A binder for this RHS repeat domain-containing protein from Vibrio parahaemolyticus has to cover a surface of strands and loops where tyrosines and aliphatic side chains mingle with charged groups. The chemical problem is to bury the greasy parts without leaving polar atoms short of partners. All structures and outcomes here are predictions from a structural model, plausible but untested by experiment.

Target: GKVTQVLYKDTGDVYRVSDPRSRLTYYSYNGFGEVTQVRSPDTGTTDITYDEAGNVATRKTAKGQTTSYSYDALNRIIEASSGVAGESPILYGYDEATSPYGIGRLTSVDDGNGVRRFGYTP

The 88-residue starting minibinder: MSEELLREVAEVLRQMLEARGGEASVEVRKDSFEVSVDGGRVVIELEDYPDIVLILEVAKNPEEKEMLILHLARMMAKEINRELAARQ

Every replacement is in the binder, and the residues listed as its contacts belong to the target.

## Trial 1: positions 15 and 64

The replacements are glutamine 15 to arginine and glutamate 64 to arginine. Gln15 hydrogen-bonds to Tyr29, while Glu64 rests on Ile90 and hydrogen-bonds to Tyr92. The variant is a far poorer predicted binder, with no reliable pose. Two long cations may not suit these tyrosine sites, though either could be responsible.

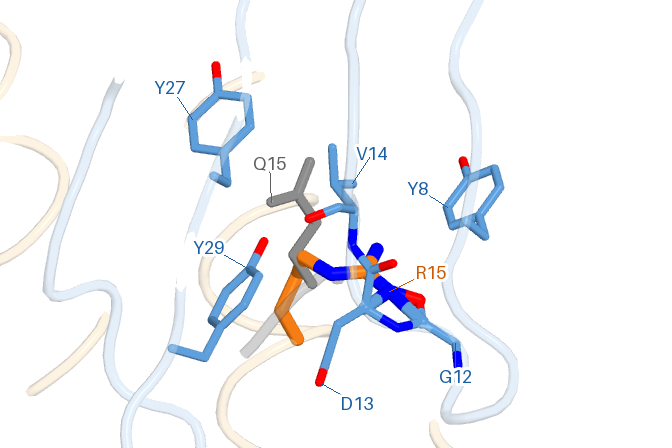
Glutamine 15 to arginine near target Tyr27 and Tyr29, with the old side chain gray, the new one orange and target residues blue. Each close-up shows one of several predicted models, with close polar atoms joined by dashes; a bond that most other predictions lack is treated as absent in the text.

## Trial 2: positions 19, 55 and 67

Alanine 19 goes to methionine, isoleucine 55 to leucine and methionine 67 to aspartate. Ala19 touches Tyr29, Ile55 meets Tyr92 and Leu106, and Met67 lies on Val56, Tyr69 and Ile77. The set is predicted to destabilize the complex greatly, and no dependable placement emerges. I suspect the cost of burying aspartate's charge in a hydrophobic patch.

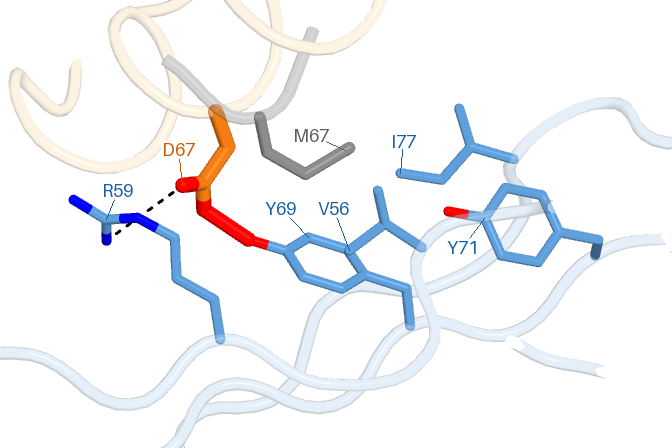
Methionine 67 to aspartate, with target Val56, Tyr69 and Ile77.

## Trial 3: positions 15, 20 and 67

This trial takes glutamine 15 to asparagine, arginine 20 to glutamine and methionine 67 to phenylalanine. Gln15 bonds to Tyr29, Arg20 grazes Phe32 and Gly33, and Met67 covers its hydrophobic patch. The result is superior by the score and becomes the best design so far.

Asn15 bonds to Gln5 and touches Val14 and Tyr29, Gln20 stays peripheral, and Phe67 keeps methionine's partners. The ring may fill that patch better, although its contribution is not isolated. The binder's Glu63 loses its salt bridge to Arg59.

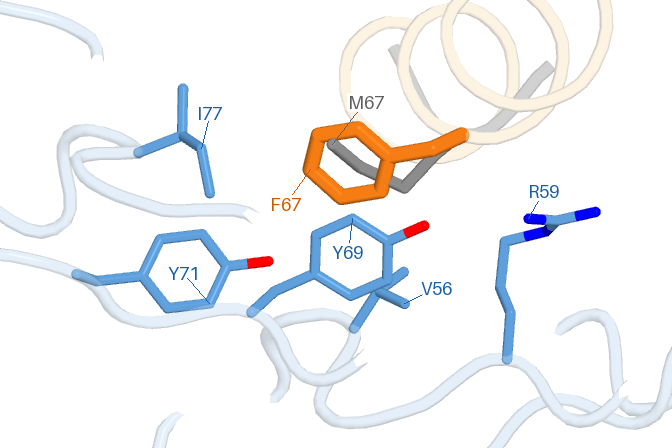
Methionine 67 to phenylalanine, with target Val56, Tyr69 and Ile77.

## Trial 4: positions 63 and 64

Next come glutamate 63 to arginine and glutamate 64 to proline. Glu63 lies against Thr43 and Arg59, and Glu64 against Ile90 and Tyr92. By the score the pair is far inferior, and its pose is uncertain. Arg63 could repel the target's Arg59, and proline cannot make glutamate's side-chain hydrogen bond.

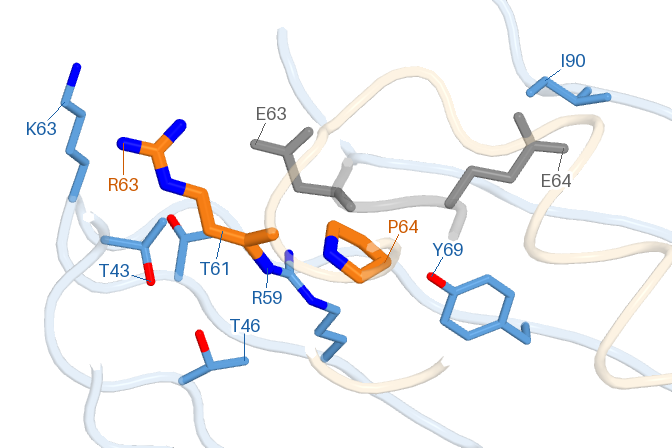
Glutamate 63 to arginine and glutamate 64 to proline, near target Thr43, Arg59 and Ile90.

## Trial 5: positions 8, 11 and 64

Glutamate 8 becomes lysine, glutamate 11 aspartate and glutamate 64 lysine. The old residues hydrogen-bond to Tyr27, Gln5 and Tyr92 respectively, and the first two also touch Arg16. A much poorer predicted binder results, without a trustworthy pose. Two charge reversals may be too much for a surface bearing several arginines.

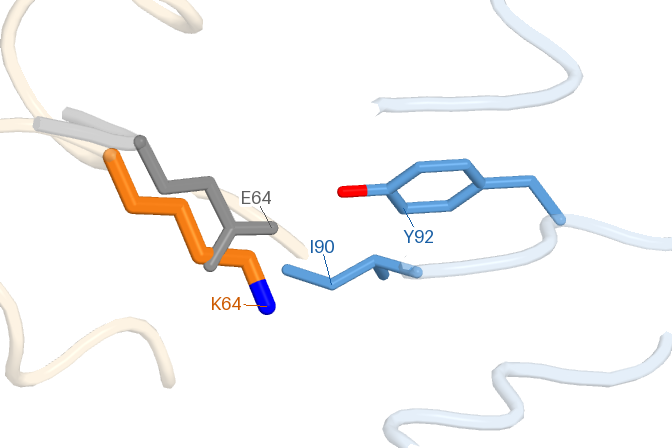
Glutamate 64 to lysine, with target Ile90 and Tyr92.

## Trial 6: position 71

The sole replacement is histidine 71 to glutamine, where the histidine leans on the target's Tyr71. It is predicted to stabilize the complex and is carried forward.

Gln71 keeps that contact and adds hydrogen bonds to Asn55 and the backbone of Val56, while the binder's Phe67 now reaches Tyr71 too. A flexible amide, able to donate and accept, probably finds partners that the rigid imidazole misses.

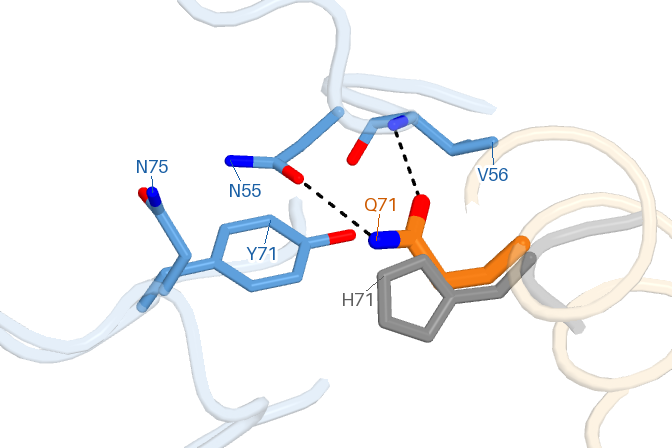
Histidine 71 to glutamine, with target Asn55, Val56 and Tyr71.

## Trial 7: positions 20 and 59

Here the replacements are glutamine 20 to isoleucine and alanine 59 to leucine. Gln20 skims the loop from Gly31 to Gly33, and Ala59, in a binder loop, has no lasting contact. The variant is inferior by the score.

Ile20 meets Gly33 and Leu59 meets Ile90, but the binder shifts, and its first helix loses contacts with Tyr27 and Tyr29. The added bulk may cost more there than it gains.

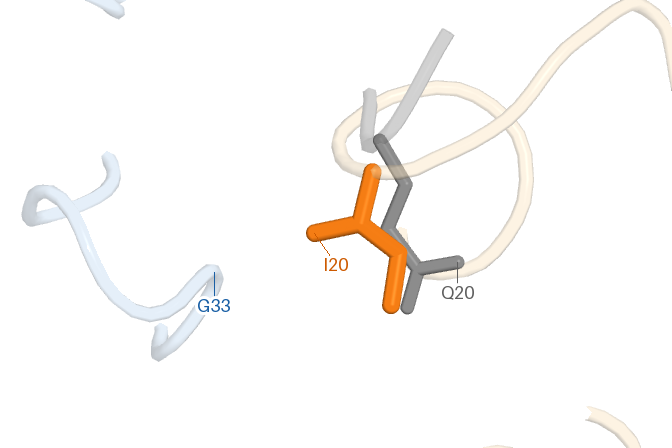
Glutamine 20 to isoleucine by target Gly33, with the old binder overlaid on the new pose.

## Trial 8: positions 64 and 74

Glutamate 64 changes to histidine and arginine 74 to glutamate. Glu64 bonds to Tyr92, while Arg74 forms a salt bridge with Glu34 and bonds to the Gly54 backbone. Together they are predicted to destabilize the complex severely, leaving the pose unresolved. Glu74 would plausibly repel the target's Glu34, and it cannot donate to a backbone carbonyl.

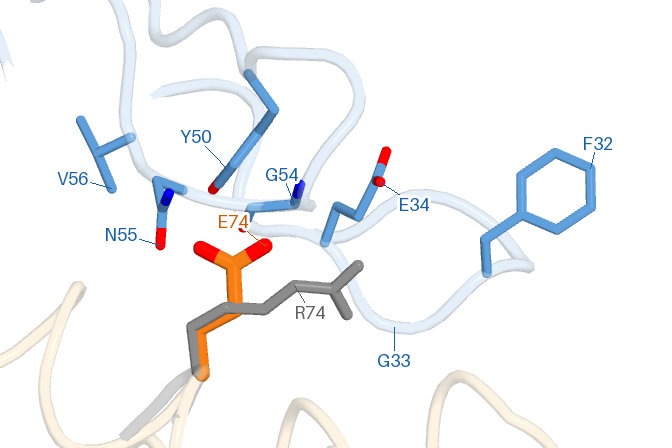
Arginine 74 to glutamate near target Glu34, Tyr50 and Gly54, with the variant overlaid on the earlier pose.

## Trial 9: positions 12, 16 and 58

This trial combines valine 12 to isoleucine, methionine 16 to alanine and valine 58 to glutamate. Val12 touches Tyr27, and Met16 touches Tyr29 and Gly33. Val58 contacts Phe118 and Arg116, bonding to the latter through its backbone. The combination is a better predicted binder and is now the best design so far.

Ile12 extends to Val35, Ala16 only brushes Gly33, and Glu58 keeps the backbone bond while adding a salt bridge to Arg116. Either the extra packing or the charge pair could explain the gain.

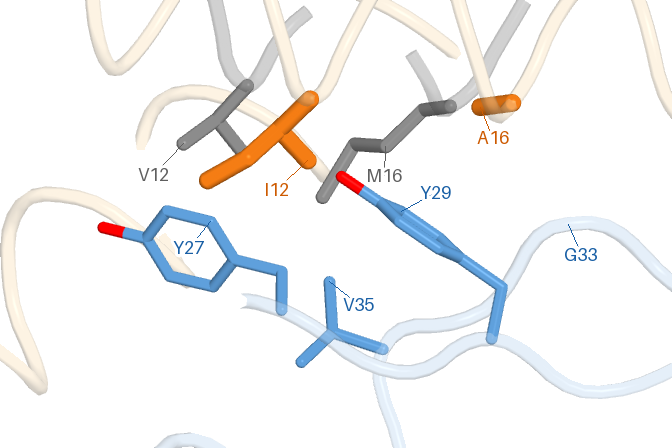
Valine 12 to isoleucine and methionine 16 to alanine, with target Tyr27, Tyr29, Gly33 and Val35.

## Trial 10: positions 61, 70 and 74

Asparagine 61 goes to methionine, leucine 70 to glutamine and arginine 74 to leucine. Asn61 has no stable partner, Leu70 nestles among Tyr27, Val35, Val38 and Ile48, and Arg74 engages Glu34, Tyr50 and Gly54. The score ranks this variant far inferior.

Met61 stays unengaged, Gln70 retains only Ile48 while bonding to Arg59, and Leu74 retains only Tyr50. Lost hydrophobic packing at 70 and lost polar bonds at 74 are both likely causes.

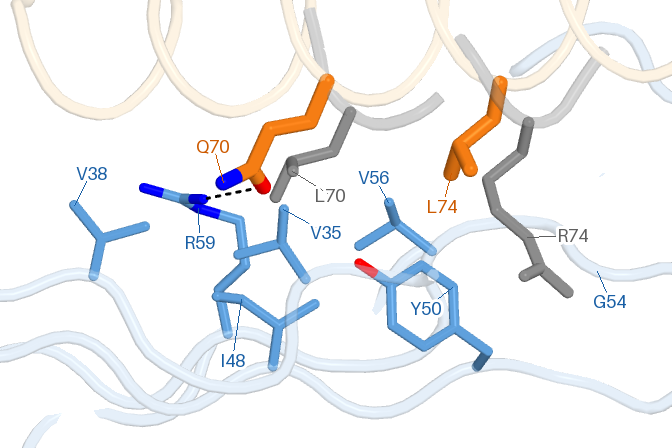
Leucine 70 to glutamine and arginine 74 to leucine, with target Val35, Ile48, Tyr50 and Arg59.

## Trial 11: positions 19, 66 and 70

The replacements are alanine 19 to asparagine, glutamate 66 to leucine and leucine 70 to tyrosine. Ala19 just reaches the loop around Phe32, and Leu70 occupies its hydrophobic cluster. Glu66 bonds to Thr43 and Thr46 and pairs with Arg59. This is a far poorer predicted binder, with no convincing placement. Leucine cannot supply glutamate's polar bonds, and tyrosine may crowd the cluster.

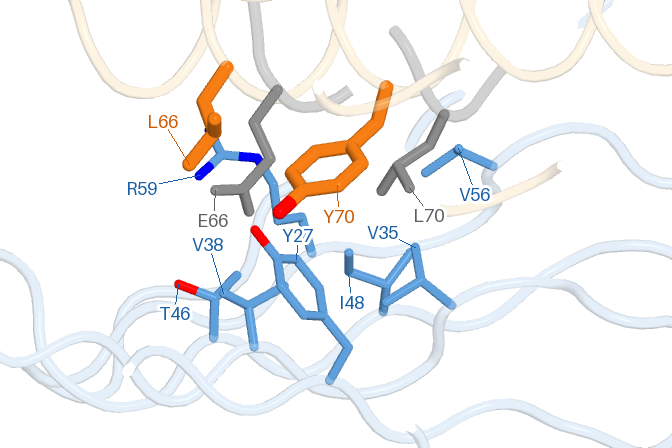
Leucine 70 to tyrosine and glutamate 66 to leucine, with target Val35, Thr46, Ile48 and Arg59.

## Trial 12: positions 66, 70 and 74

Glutamate 66 becomes glutamine, leucine 70 methionine and arginine 74 lysine. The originals engage the threonines and Arg59, the cluster around Ile48, and Glu34 and Gly54, respectively. The trio is predicted to destabilize the complex strongly.

Most contacts survive. Lys74 keeps arginine's partners, Met70 loses only Tyr27, and Gln66 meets Arg59 with a hydrogen bond instead of a salt bridge. The missing charge may matter, but the contacts do not fully explain so large a drop.

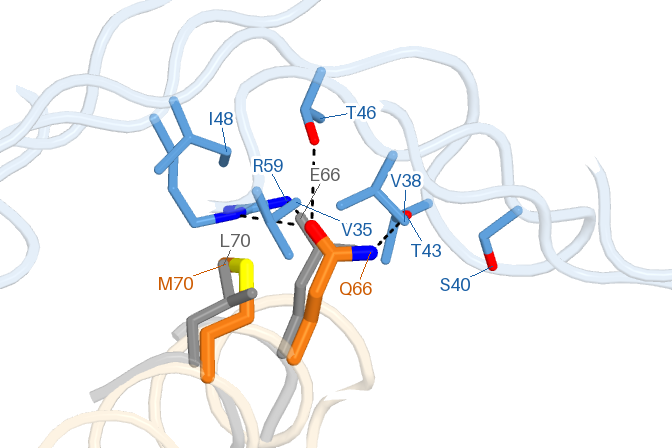
Glutamate 66 to glutamine and leucine 70 to methionine, with target Thr43, Thr46, Ile48 and Arg59.

## Trial 13: position 70

Leucine 70 to isoleucine alters the residue that touches Tyr27, Val35, Val38 and Ile48. Predicted binding is essentially unchanged, and leucine stays. Ile70 trades Tyr27 and Val38 for Val56, suggesting that the site accepts either shape of a branched hydrocarbon this size.

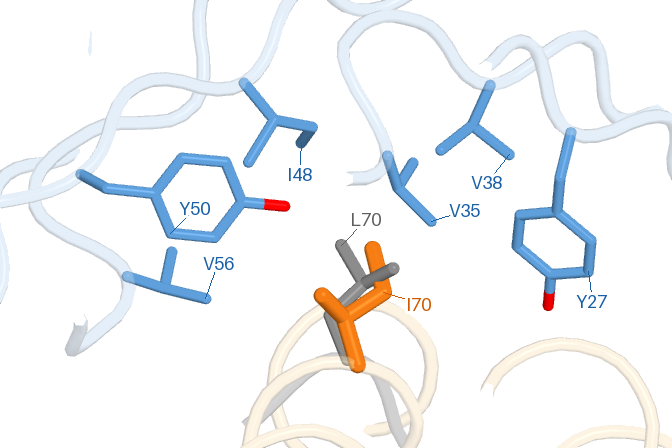
Leucine 70 to isoleucine, with target Tyr27, Val35, Val38, Ile48 and Val56.

## Trial 14: positions 54 and 64

This trial pairs leucine 54 to phenylalanine with glutamate 64 to glutamine. Leu54 sits against Leu106 and Phe118, and Glu64 against Ile90 and Tyr92. The variant is greatly inferior by the score and has no credible pose. The ring may be too bulky, or Tyr92 may prefer a charged hydrogen-bond acceptor.

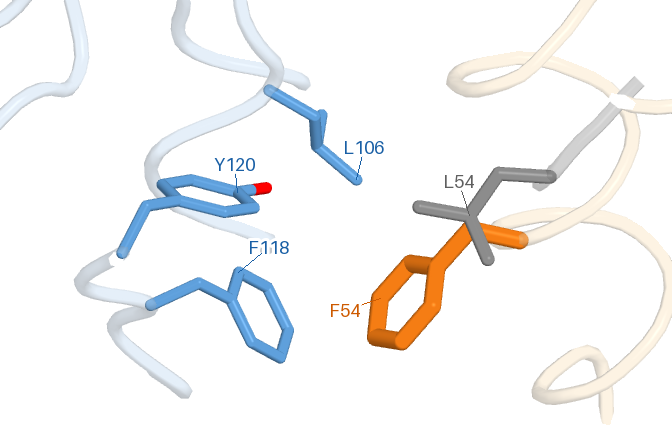
Leucine 54 to phenylalanine, with target Leu106, Phe118 and Tyr120.

## Trial 15: positions 8 and 11

Glutamate 8 goes to leucine and glutamate 11 to valine. Glu8 hydrogen-bonds to Tyr27, while Glu11 makes only glancing contact with Tyr27 and Tyr29. The pair gives a better predicted binder and is kept.

Leu8 lies on Tyr27, Val11 reaches Val6 and Tyr15, and the binder's Ala16 settles onto Tyr29 and Gly33. Nonpolar cover for these tyrosines apparently outweighs the lost hydrogen bond and the loss of binder Arg74's salt bridge to Glu34.

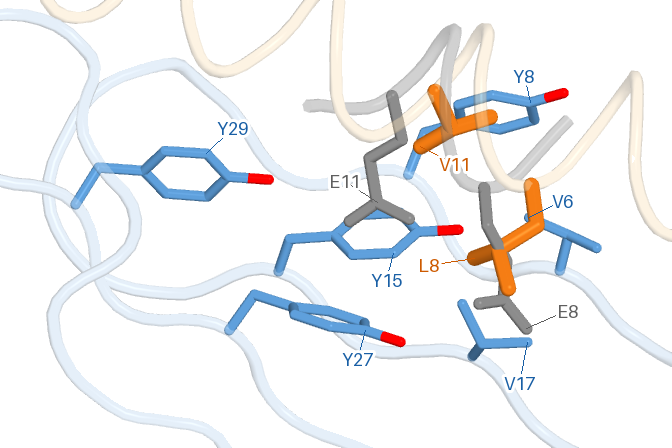
Glutamate 11 to valine and glutamate 8 to leucine, with target Val6, Tyr15 and Tyr27.

## Trial 16: position 67

The replacement is phenylalanine 67 to histidine, at the patch formed by Val56, Tyr69, Tyr71 and Ile77. It is predicted to destabilize the complex, so phenylalanine stays. His67 keeps much of the packing and hydrogen-bonds to Tyr71, but that probably does not repay burying a smaller, more polar ring.

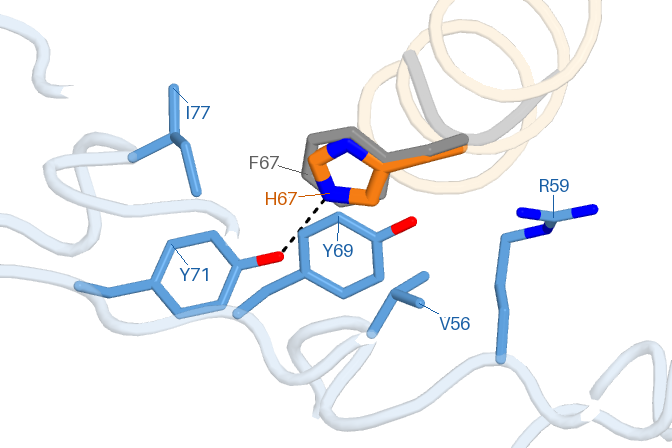
Phenylalanine 67 to histidine, with target Val56, Tyr69, Tyr71 and Ile77.

## What the target wants

The best design overall carries the replacements from trials 3, 6, 9 and 15. It is a far better predicted binder than the start, with a confidently modelled interface.

Final sequence: MSEELLRLVAVILRNALEAQGGEASVEVRKDSFEVSVDGGRVVIELEDYPDIVLILEEAKNPEEKEFLILQLARMMAKEINRELAARQ

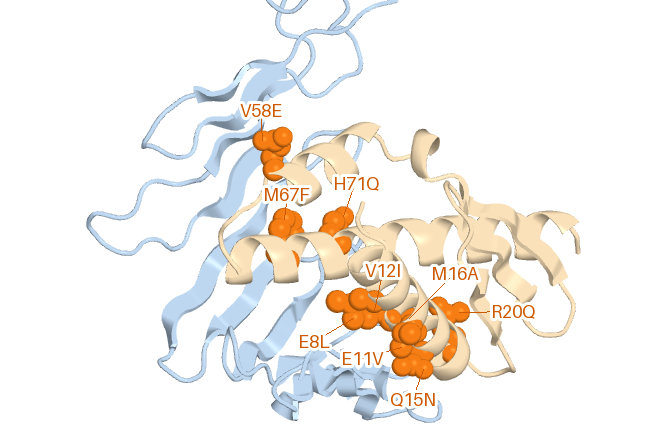
The final complex, with the target pale blue, the binder pale orange and side chains that differ from the start as orange spheres.

The predictions favor nonpolar side chains over the target's hydrophobic patches. Binder Leu8, Val11 and Ile12 cover Val6, Tyr15 and Tyr27, while Leu54 and Ile55 cover Leu106. Phe67 suits the patch around Tyr69, and leucine or isoleucine at 70 suits Val35 and Ile48.

Between the patches, they favor matched polar groups. Binder Asp51, Glu58 and Glu66 pair with target Arg105, Arg116 and Arg59, Glu64 bonds to Tyr92, Gln71 to Asn55, and Arg74 to the Gly54 backbone.

The models argue against polar residues at 67 or 70, and against extra bulk at 20 and 59 together. Every variant that replaces Glu64, Glu66 or Arg74 is a far poorer predicted binder. Those replacements always come with others, so keeping these three is prudent even though their separate contributions are unknown.